User: The target is thioredoxin from Entomospira: MVKHLTKETFQAAIDEDKLTMVDFWAEWCGPCRMLGPVLDDIAKTMSDKVSVCKVNTDLEQELAMRYNISSIPCVIYFRKGEALRASLGFKPKENFVKEIDELLGK
The starting binder is an antibody Fv: VH: QVQLVQSGSELKKPGASVRISCKASGYTSTTYTLNWVRQAPGQGLEWMGWINGYTGRLTYAQAFTGRFVFSLDTSVNTAYLQINSLEAGDTAVYYCARYDHDTSEPLAYWGQGTLVTVSS VL: QSALTQPPSASGSPGQSVTISCTGTSSDIVQIHLVSWYQQHPGSAPKLIIYEASNRASGVPDRFSGSKSGNTASLTVSGLQAEDEADYYCSSLDLKIGQVFGGGTKLTVL

Computed backbone of the complex, before any changes:
Amino acid sequence: MVKHLTKETFQAAIDEDKLTMVDFWAEWCGPCRMLGPVLDDIAKTMSDKVSVCKVNTDLEQELAMRYNISSIPCVIYFRKGEALRASLGFKPKENFVKEIDELLGK
Amino acid sequence: QVQLVQSGSELKKPGASVRISCKASGYTSTTYTLNWVRQAPGQGLEWMGWINGYTGRLTYAQAFTGRFVFSLDTSVNTAYLQINSLEAGDTAVYYCARYDHDTSEPLAYWGQGTLVTVSS
Amino acid sequence: QSALTQPPSASGSPGQSVTISCTGTSSDIVQIHLVSWYQQHPGSAPKLIIYEASNRASGVPDRFSGSKSGNTASLTVSGLQAEDEADYYCSSLDLKIGQVFGGGTKLTVL
């Protein structure tokens, strides 16, 4: 299940030992809306490997500033509070699966 | 084809303010961000932040969260960068650059740049 | 203090290939797979030529190519032409700093 994060819930989500991917998005962003189903599928089929989260940049401008979000959609991977890798723009599921597997093999 | 046309060069004294404009022409996607990039003499390019051209939402890079103000006037398709309390270190060419969210190409369109000279 | 390091200059003769490197520091978590390359002629704005390390921007000739290996991205200009003489900048995302640019490489065509 995809979790929608706020400034109050963000830190707890990224501090987990489990790999967490956070999609920074906005309602006006067409490619962001196209990415939603891809992330829903990852959350459903890869729940043992990754937690999937979203941050609405229009509602959470402080978080967008903190991570210097210059384009959306932007997916950032976290583990134990550390940002590990970013993915920019719309990507099909296979791109994320590859990134997830690489990060877990570390 | 999108064109970004910036206002002309500026010569200012320390402590003054300046406002740079960036007017978009040509028709493209309505979902875009307009980025500001600084290039000091002899230095590399430095990202300052962006403003959403459709909604007016904005983000500043951490180094630029004080004296720098982005704004947008959608009625004339123009974005603005205002620099307050100018310092000698603000001497640079300032570019606007556009990322359209319907392509995957970051910063595909650039304005011609605006030279701001701050001289004491 | 740039998180991306480029050589200050490079040169080649017409028809040759030239490669420009862009190396991230290991401590800054620079996203090398997201490197973009920009060409800047004197008096002109930068022009995007490569994005995401290896994709050519629209309208860019296929003699421009990009690659990455480890912590280094590379821009290769094959079949060098006089018009390729310019400054070249790499750019990427650093997860601690945000968007970063390299210092630039002046390419001279001999």
Where do they meet?

Advisor: These structures and binding effects all come from a model, with no assay behind them. H: and L: mark the antibody's heavy and light chains, target residues have no prefix, and numbering is sequential along each chain.

The heavy chain gathers around Trp28 and covers the Ile69 to Ile72 loop. The light chain lies along the Ala83 to Leu88 strand and reaches Asn68 and Lys91. Each candidate is compared with the reference, the best design so far.

User: Describe the binding consequence of threonine in place of H:Ser104.

Advisor: None, by prediction, so the reference stays. This CDR-H3 serine has no steady contact. Threonine, a methyl group larger, just grazes Phe90, while H:Thr31 leaves Trp28 and L:Leu95 leaves Leu84.

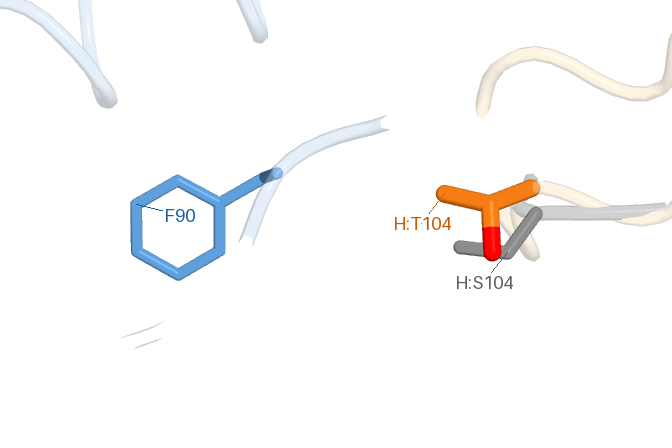
Threonine (orange) in place of H:Ser104 (gray), with the target's Phe90 (blue). Dashes in these pictures mark polar contacts in a single prediction; the discussion ignores those that don't recur across predictions.

User: Evaluate aspartate in place of H:Thr31 with proline in place of L:Ile29: better, worse or equivalent?

Advisor: A better predicted binder, and the new reference. In CDR-H1, aspartate rests against Trp28 as threonine does. In CDR-L1, neither isoleucine nor proline has a steady contact, but nearby L:Gln31 gains packing on Ala86. Proline may stiffen that loop usefully, though either change could be responsible.

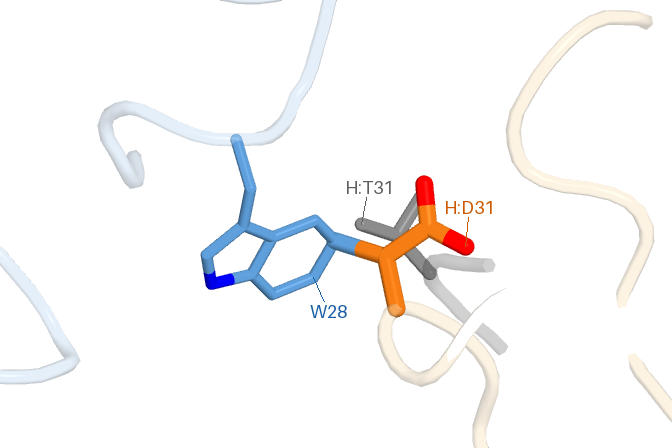
Aspartate in place of H:Thr31 by Trp28, with the old binder laid onto the new pose.

User: What is the impact of leucine in place of L:Glu52?

Advisor: Predicted binding strength decreases sharply. The CDR-L2 glutamate forms a salt bridge with Lys91, and with leucine the antibody cannot be placed reliably. Losing that charge pair is the likely cause.

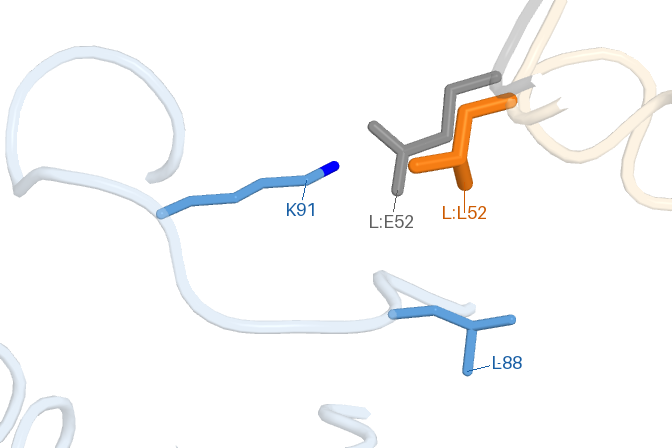
Leucine in place of L:Glu52, with Leu88 and Lys91.

User: Claim: serine in place of L:Lys96 beats the reference. Agree or disagree?

Advisor: Disagree; it is predicted to bind worse. Either residue at this CDR-L3 position only brushes Asn68, so the contacts do not explain the drop.

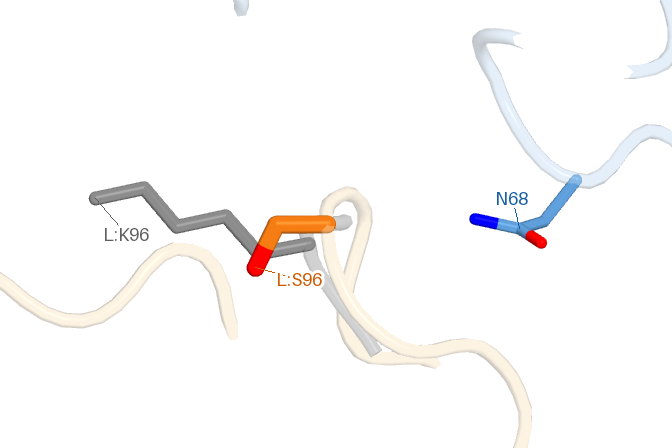
Serine in place of L:Lys96, with Asn68.

User: Isoleucine in place of H:Asp102, plus serine in place of L:Gly98: stronger or weaker?

Advisor: Weaker, as modelled. The CDR-H3 position has no steady contact either way, and the CDR-L3 position still skims Asn68. H:Arg57 loses a hydrogen bond to Gln61, but no clear cause emerges.

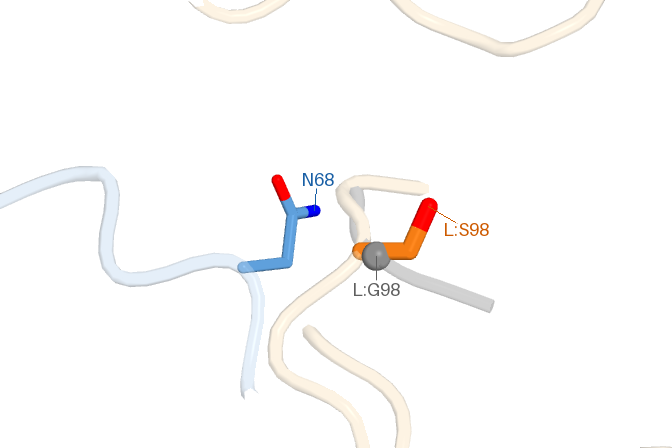
Serine in place of L:Gly98, with Asn68.

User: I need a binder at least as good as the reference. Does histidine in place of H:Tyr54, with phenylalanine in place of H:His101 and tryptophan in place of L:Gln99, clear that bar?

Advisor: Yes, it is predicted to surpass it, and becomes the reference. Histidine keeps tyrosine's contact with Trp28 in CDR-H2. In CDR-H3, phenylalanine packs against Pro31, where histidine only grazes Pro31 and Ile72. In CDR-L3, glutamine has no steady partner, whereas tryptophan hydrogen-bonds to Ser70 and leans on Leu88. The larger rings may bury more nonpolar surface, but no change can be credited alone. The H:Arg57 hydrogen bond to Gln61 is lost here too.

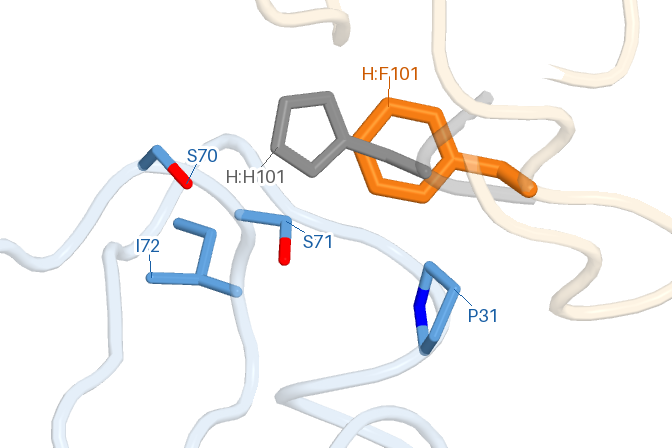
Phenylalanine in place of H:His101, with Pro31, Ser70, Ser71 and Ile72.

User: What follows from asparagine in place of H:Thr55 and phenylalanine in place of L:Lys96?

Advisor: Nothing; predicted binding is about the same, and the reference stays. In CDR-H2, asparagine turns faint contact with Trp28 and Asp58 into a hydrogen bond to Asp58. The backbones of L:Phe96 and L:Leu95 bond to Asn68, which lysine only brushes. Such bonds may merely replace bonds to water.

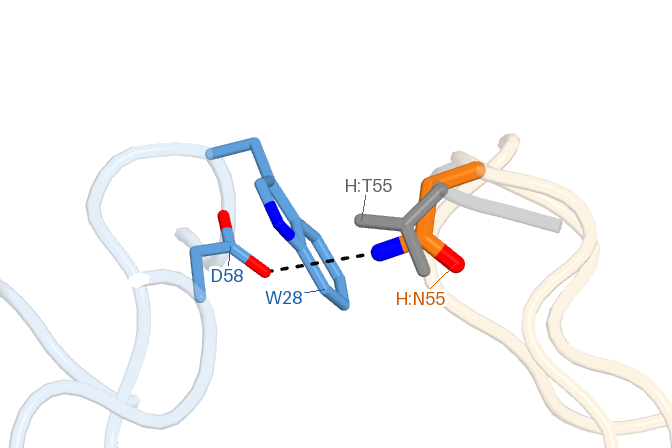
Asparagine in place of H:Thr55, with Trp28 and Asp58.

User: Evaluate glycine in place of L:Leu34 with phenylalanine in place of L:Leu93.

Advisor: A far worse predicted binder, with no dependable pose. L:Leu34 in CDR-L1 sits against Ala86 and Leu88, and L:Leu93 in CDR-L3 just reaches Ala86. Glycine removes a nonpolar side chain and phenylalanine may crowd the strand; either could be at fault.

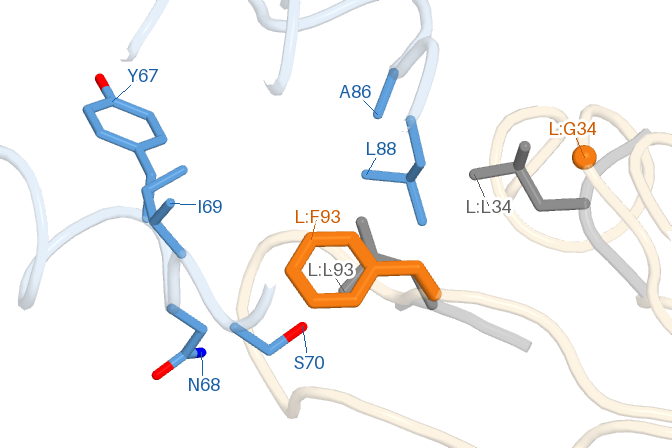
Glycine in place of L:Leu34 and phenylalanine in place of L:Leu93, with Tyr67 to Ser70, Ala86 and Leu88.

User: What is the impact of threonine in place of H:Ser104 on the present reference?

Advisor: Predicted binding strength increases greatly, making this the reference. Serine skims Gly89 and Phe90, while threonine skims Leu88, Phe90 and Lys91. Elsewhere, H:Tyr99 gains a hydrogen bond to Ser71 and packing on Leu88, and L:Val30 meets Ala83. L:Gln31 leaves Arg85, and both it and L:His33 lose bonds to the Ala86 backbone.

Since the same change is neutral in the starting design, its benefit seems to depend on changes adopted since, perhaps through a resettling of the interface.

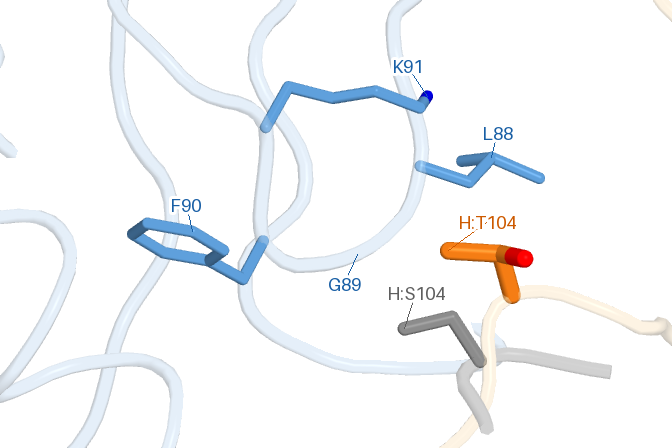
Threonine in place of H:Ser104, with Leu88, Gly89, Phe90 and Lys91.

User: Claim: tyrosine in place of H:His54, lysine in place of H:Arg57 and tyrosine in place of H:Phe101 make a better binder. Agree?

Advisor: Disagree; it is computed to bind far worse. H:Tyr54 keeps the Trp28 contact. In CDR-H2, lysine touches Gln61 and Met65 but lacks arginine's salt bridge to Asp58. H:Tyr101 retains Ser71 but gives up Trp28 and Ile72, and H:Tyr99 loses its Ser71 bond. Similar side chains need not make the same contacts.

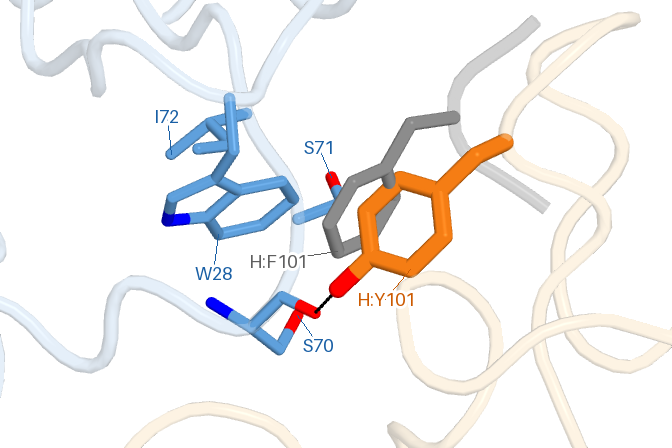
Tyrosine in place of H:Phe101, with Trp28, Ser70, Ser71 and Ile72.

User: Phenylalanine in place of H:Arg57, serine in place of H:Phe101 and tyrosine in place of L:Gly98: stronger or weaker?

Advisor: Much weaker in the prediction, and the pose shifts. H:Phe57 keeps Gln61 but cannot pair with Asp58's charge. Serine only grazes Pro31, Ile72 and Gly89, probably being too small to replace the ring. Tyrosine's closer packing on Asn68 apparently does not compensate.

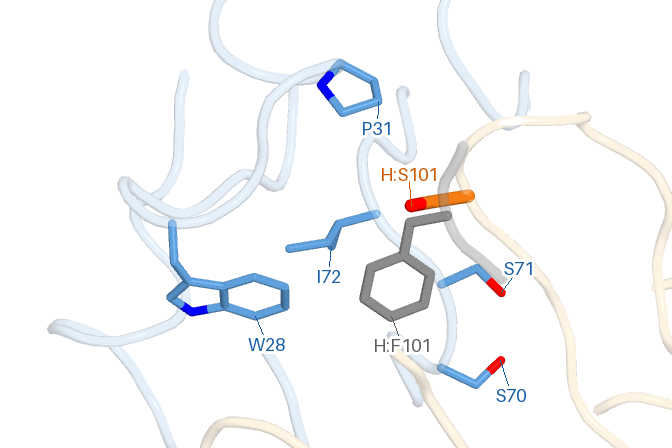
Serine in place of H:Phe101, with Trp28, Pro31 and Ser70 to Ile72.

User: Does tyrosine in place of H:His54, with glutamine in place of H:Arg57 and tyrosine in place of L:His33, at least match the reference?

Advisor: No, its predicted binding falls far short. The tyrosines preserve the histidines' contacts, with Trp28 from CDR-H2 and Arg85 from CDR-L1. Neutral glutamine trades Asp58 and Gln61 for Met65. The missing salt bridge may matter, as may the H:Tyr99 bond and H:Phe101 packing lost at Ser71.

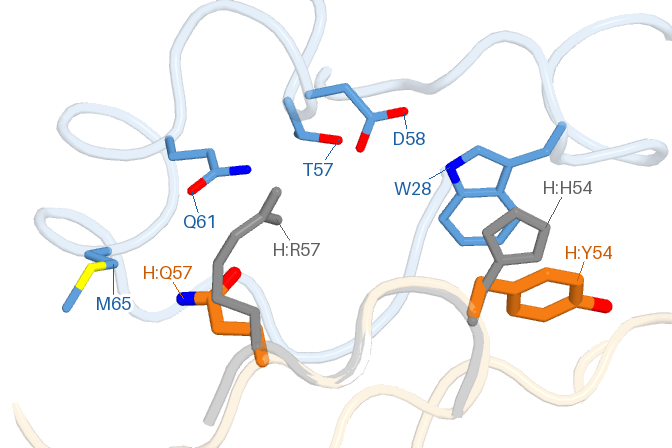
Glutamine in place of H:Arg57 and tyrosine in place of H:His54, with Trp28, Asp58, Gln61 and Met65.

User: Briefly describe the consequence of histidine in place of H:Tyr99, aspartate in place of L:His33 and serine in place of L:Lys96.

Advisor: Steep predicted decline. In CDR-H3, histidine bonds to Ser71 and the Ser70 backbone but lacks tyrosine's packing on Ser71 and Leu88. Aspartate gives up Arg85 and sits near the target's Glu99, where repulsion is likely. Serine loses lysine's backbone bond to Asn68, and the H:Arg57 salt bridge also disappears.

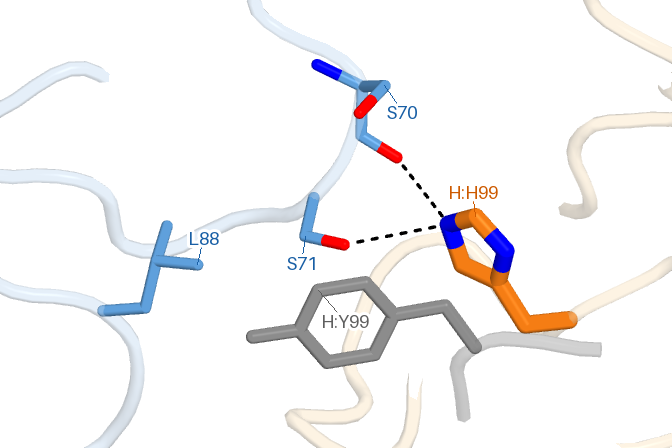
Histidine in place of H:Tyr99, with Ser70, Ser71 and Leu88.

User: Leucine in place of H:His54, tryptophan in place of L:His33 and isoleucine in place of L:Leu34: better, worse or equivalent?

Advisor: A far worse binder, as modelled. Leucine keeps Trp28 and tryptophan keeps Arg85, but isoleucine holds Leu88 without Ala86. H:Thr33 loses its bond to the Ser70 backbone, and H:Tyr99 its Ser71 bond and Leu88 packing, suggesting that the new shapes disturb the fit elsewhere.

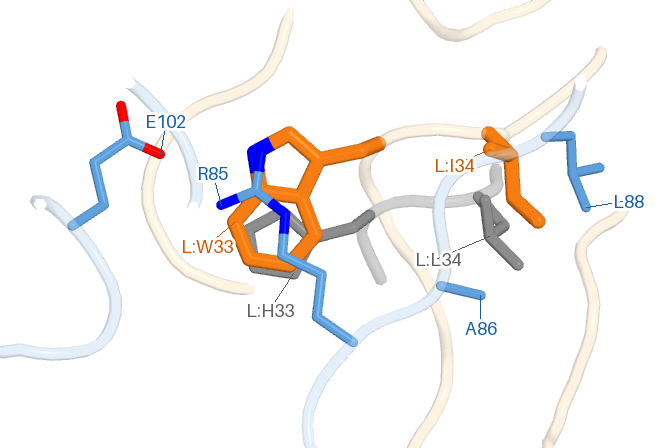
Isoleucine in place of L:Leu34 and tryptophan in place of L:His33, with Arg85, Ala86, Leu88 and Glu102.

User: Identify the impact of arginine in place of H:Trp50, asparagine in place of H:Tyr99 and arginine in place of H:Phe101.

Advisor: Expected binding strength decreases greatly, and no credible pose emerges. In the reference, H:Trp50 of CDR-H2 covers Ile69 and Ser70, while the other rings cover Trp28, Ser71, Ile72 and Leu88. Charged and polar replacements probably suit that partly nonpolar surface poorly.

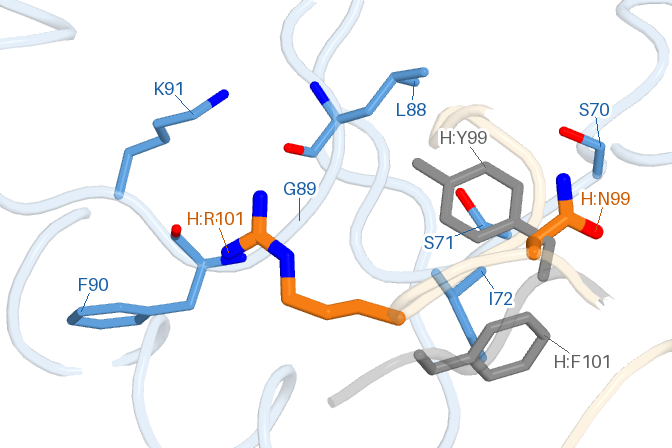
Arginine in place of H:Phe101 and asparagine in place of H:Tyr99, laid onto the earlier pose, with Ser70 to Ile72 and Leu88 to Lys91.

User: Claim: aspartate in place of H:Tyr99 with leucine in place of L:Ile97 beats the reference. Agree?

Advisor: Disagree; predicted binding is far worse. Aspartate keeps the Ser71 hydrogen bond but loses the ring's packing, and H:Phe101 leaves Ser71 and Ile72. In CDR-L3, leucine brushes Asn68 as isoleucine does. The missing ring is the likelier cause, though it is not isolated.

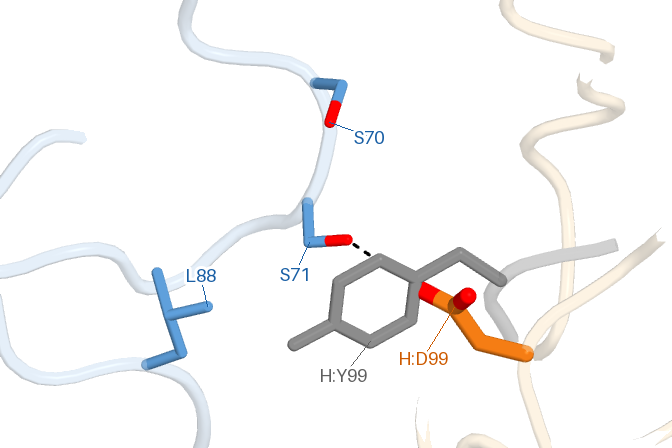
Aspartate in place of H:Tyr99, with Ser70, Ser71 and Leu88.

User: Proline in place of H:Thr33: stronger or weaker?

Advisor: Much weaker, by prediction. This CDR-H1 threonine packs against Ser70 and hydrogen-bonds to its backbone. Proline cannot donate a hydrogen bond and scarcely reaches Ser70. The pose shifts, H:Tyr99 loses its Ser71 bond and Leu88 packing, and H:Phe101 leaves Trp28, suggesting that threonine anchors this region.

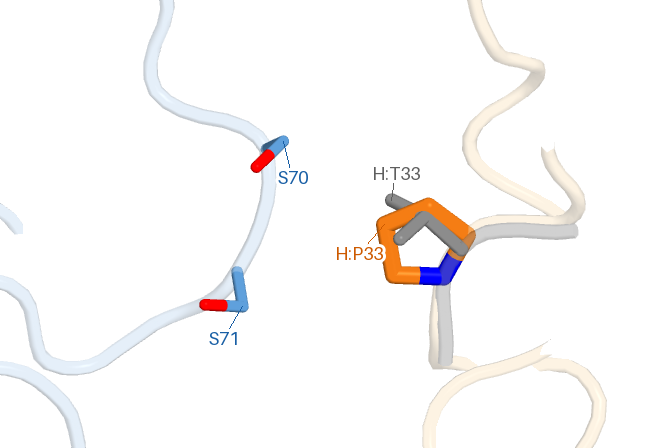
Proline in place of H:Thr33, with Ser70 and Ser71.

User: Is a candidate with isoleucine in place of H:Thr59, isoleucine in place of H:Phe101 and serine in place of L:Gly98 at least as good as the reference?

Advisor: No, it is predicted to fall short. H:Ile59 in CDR-H2 adds a faint touch on Met65 to that on Asn68, and L:Ser98 sits closer against Asn68. H:Ile101 packs on Pro31 instead of Trp28, Ser71 and Ile72, and H:Tyr99 again loses its Ser71 bond. A branched side chain may substitute poorly for the flat ring.

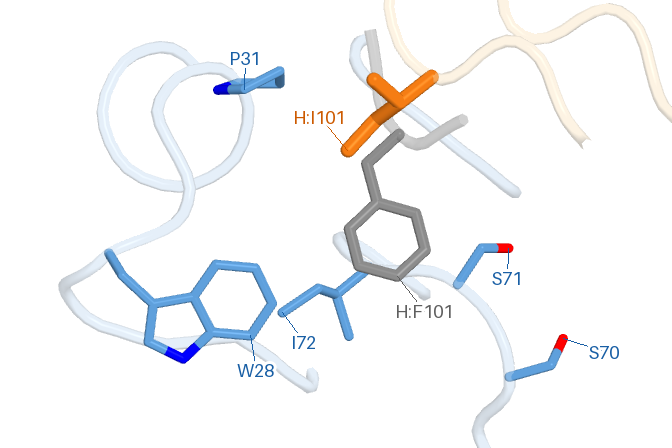
Isoleucine in place of H:Phe101, with Trp28, Pro31 and Ser70 to Ile72.

User: Which design is best overall?

Advisor: The one carrying H:Asp31, H:His54, H:Phe101, H:Thr104, L:Pro29 and L:Trp99. It has a confidently modelled interface and is predicted to bind far better than the start: VH: QVQLVQSGSELKKPGASVRISCKASGYTSTDYTLNWVRQAPGQGLEWMGWINGHTGRLTYAQAFTGRFVFSLDTSVNTAYLQINSLEAGDTAVYYCARYDFDTTEPLAYWGQGTLVTVSS VL: QSALTQPPSASGSPGQSVTISCTGTSSDPVQIHLVSWYQQHPGSAPKLIIYEASNRASGVPDRFSGSKSGNTASLTVSGLQAEDEADYYCSSLDLKIGWVFGGGTKLTVL

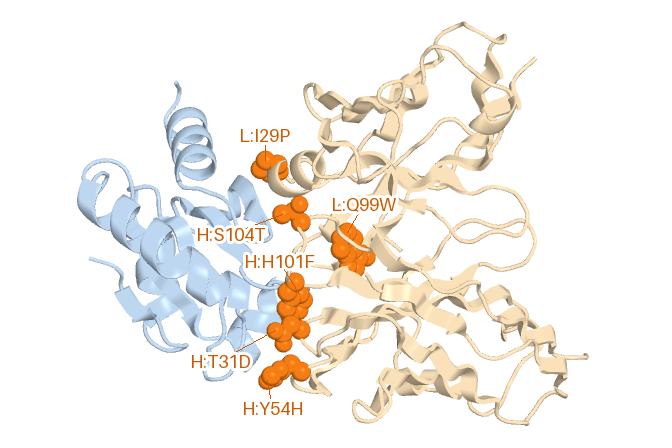
The final complex, with the target pale blue, the binder pale orange and side chains that differ from the start as orange spheres.

User: What does this target want from a binder?

Advisor: The predictions favor aromatic rings over the Ile69 to Ile72 loop: H:Trp50, H:Tyr99, which also reaches Leu88, and H:Phe101, which joins H:Asp31, H:His54 and H:Thr55 around Trp28. They favor a hydrogen bond from H:Thr33 to the Ser70 backbone, and complementary charges, with L:Glu52 facing Lys91 and H:Arg57 facing Asp58. Nonpolar L:Pro29, L:Val30 and L:Leu34 cover the Ala83 to Leu88 strand, while the CDR-L3 backbone holds Asn68. H:Thr104 helps in the improved setting despite touching the target only lightly.

Single changes argue against leucine in place of L:Glu52, proline in place of H:Thr33 and, less severely, serine in place of L:Lys96. Combined changes, where blame is less certain, argue against replacing the central rings, H:Arg57 or L:Leu34, and against putting negative charge near the target's Glu99.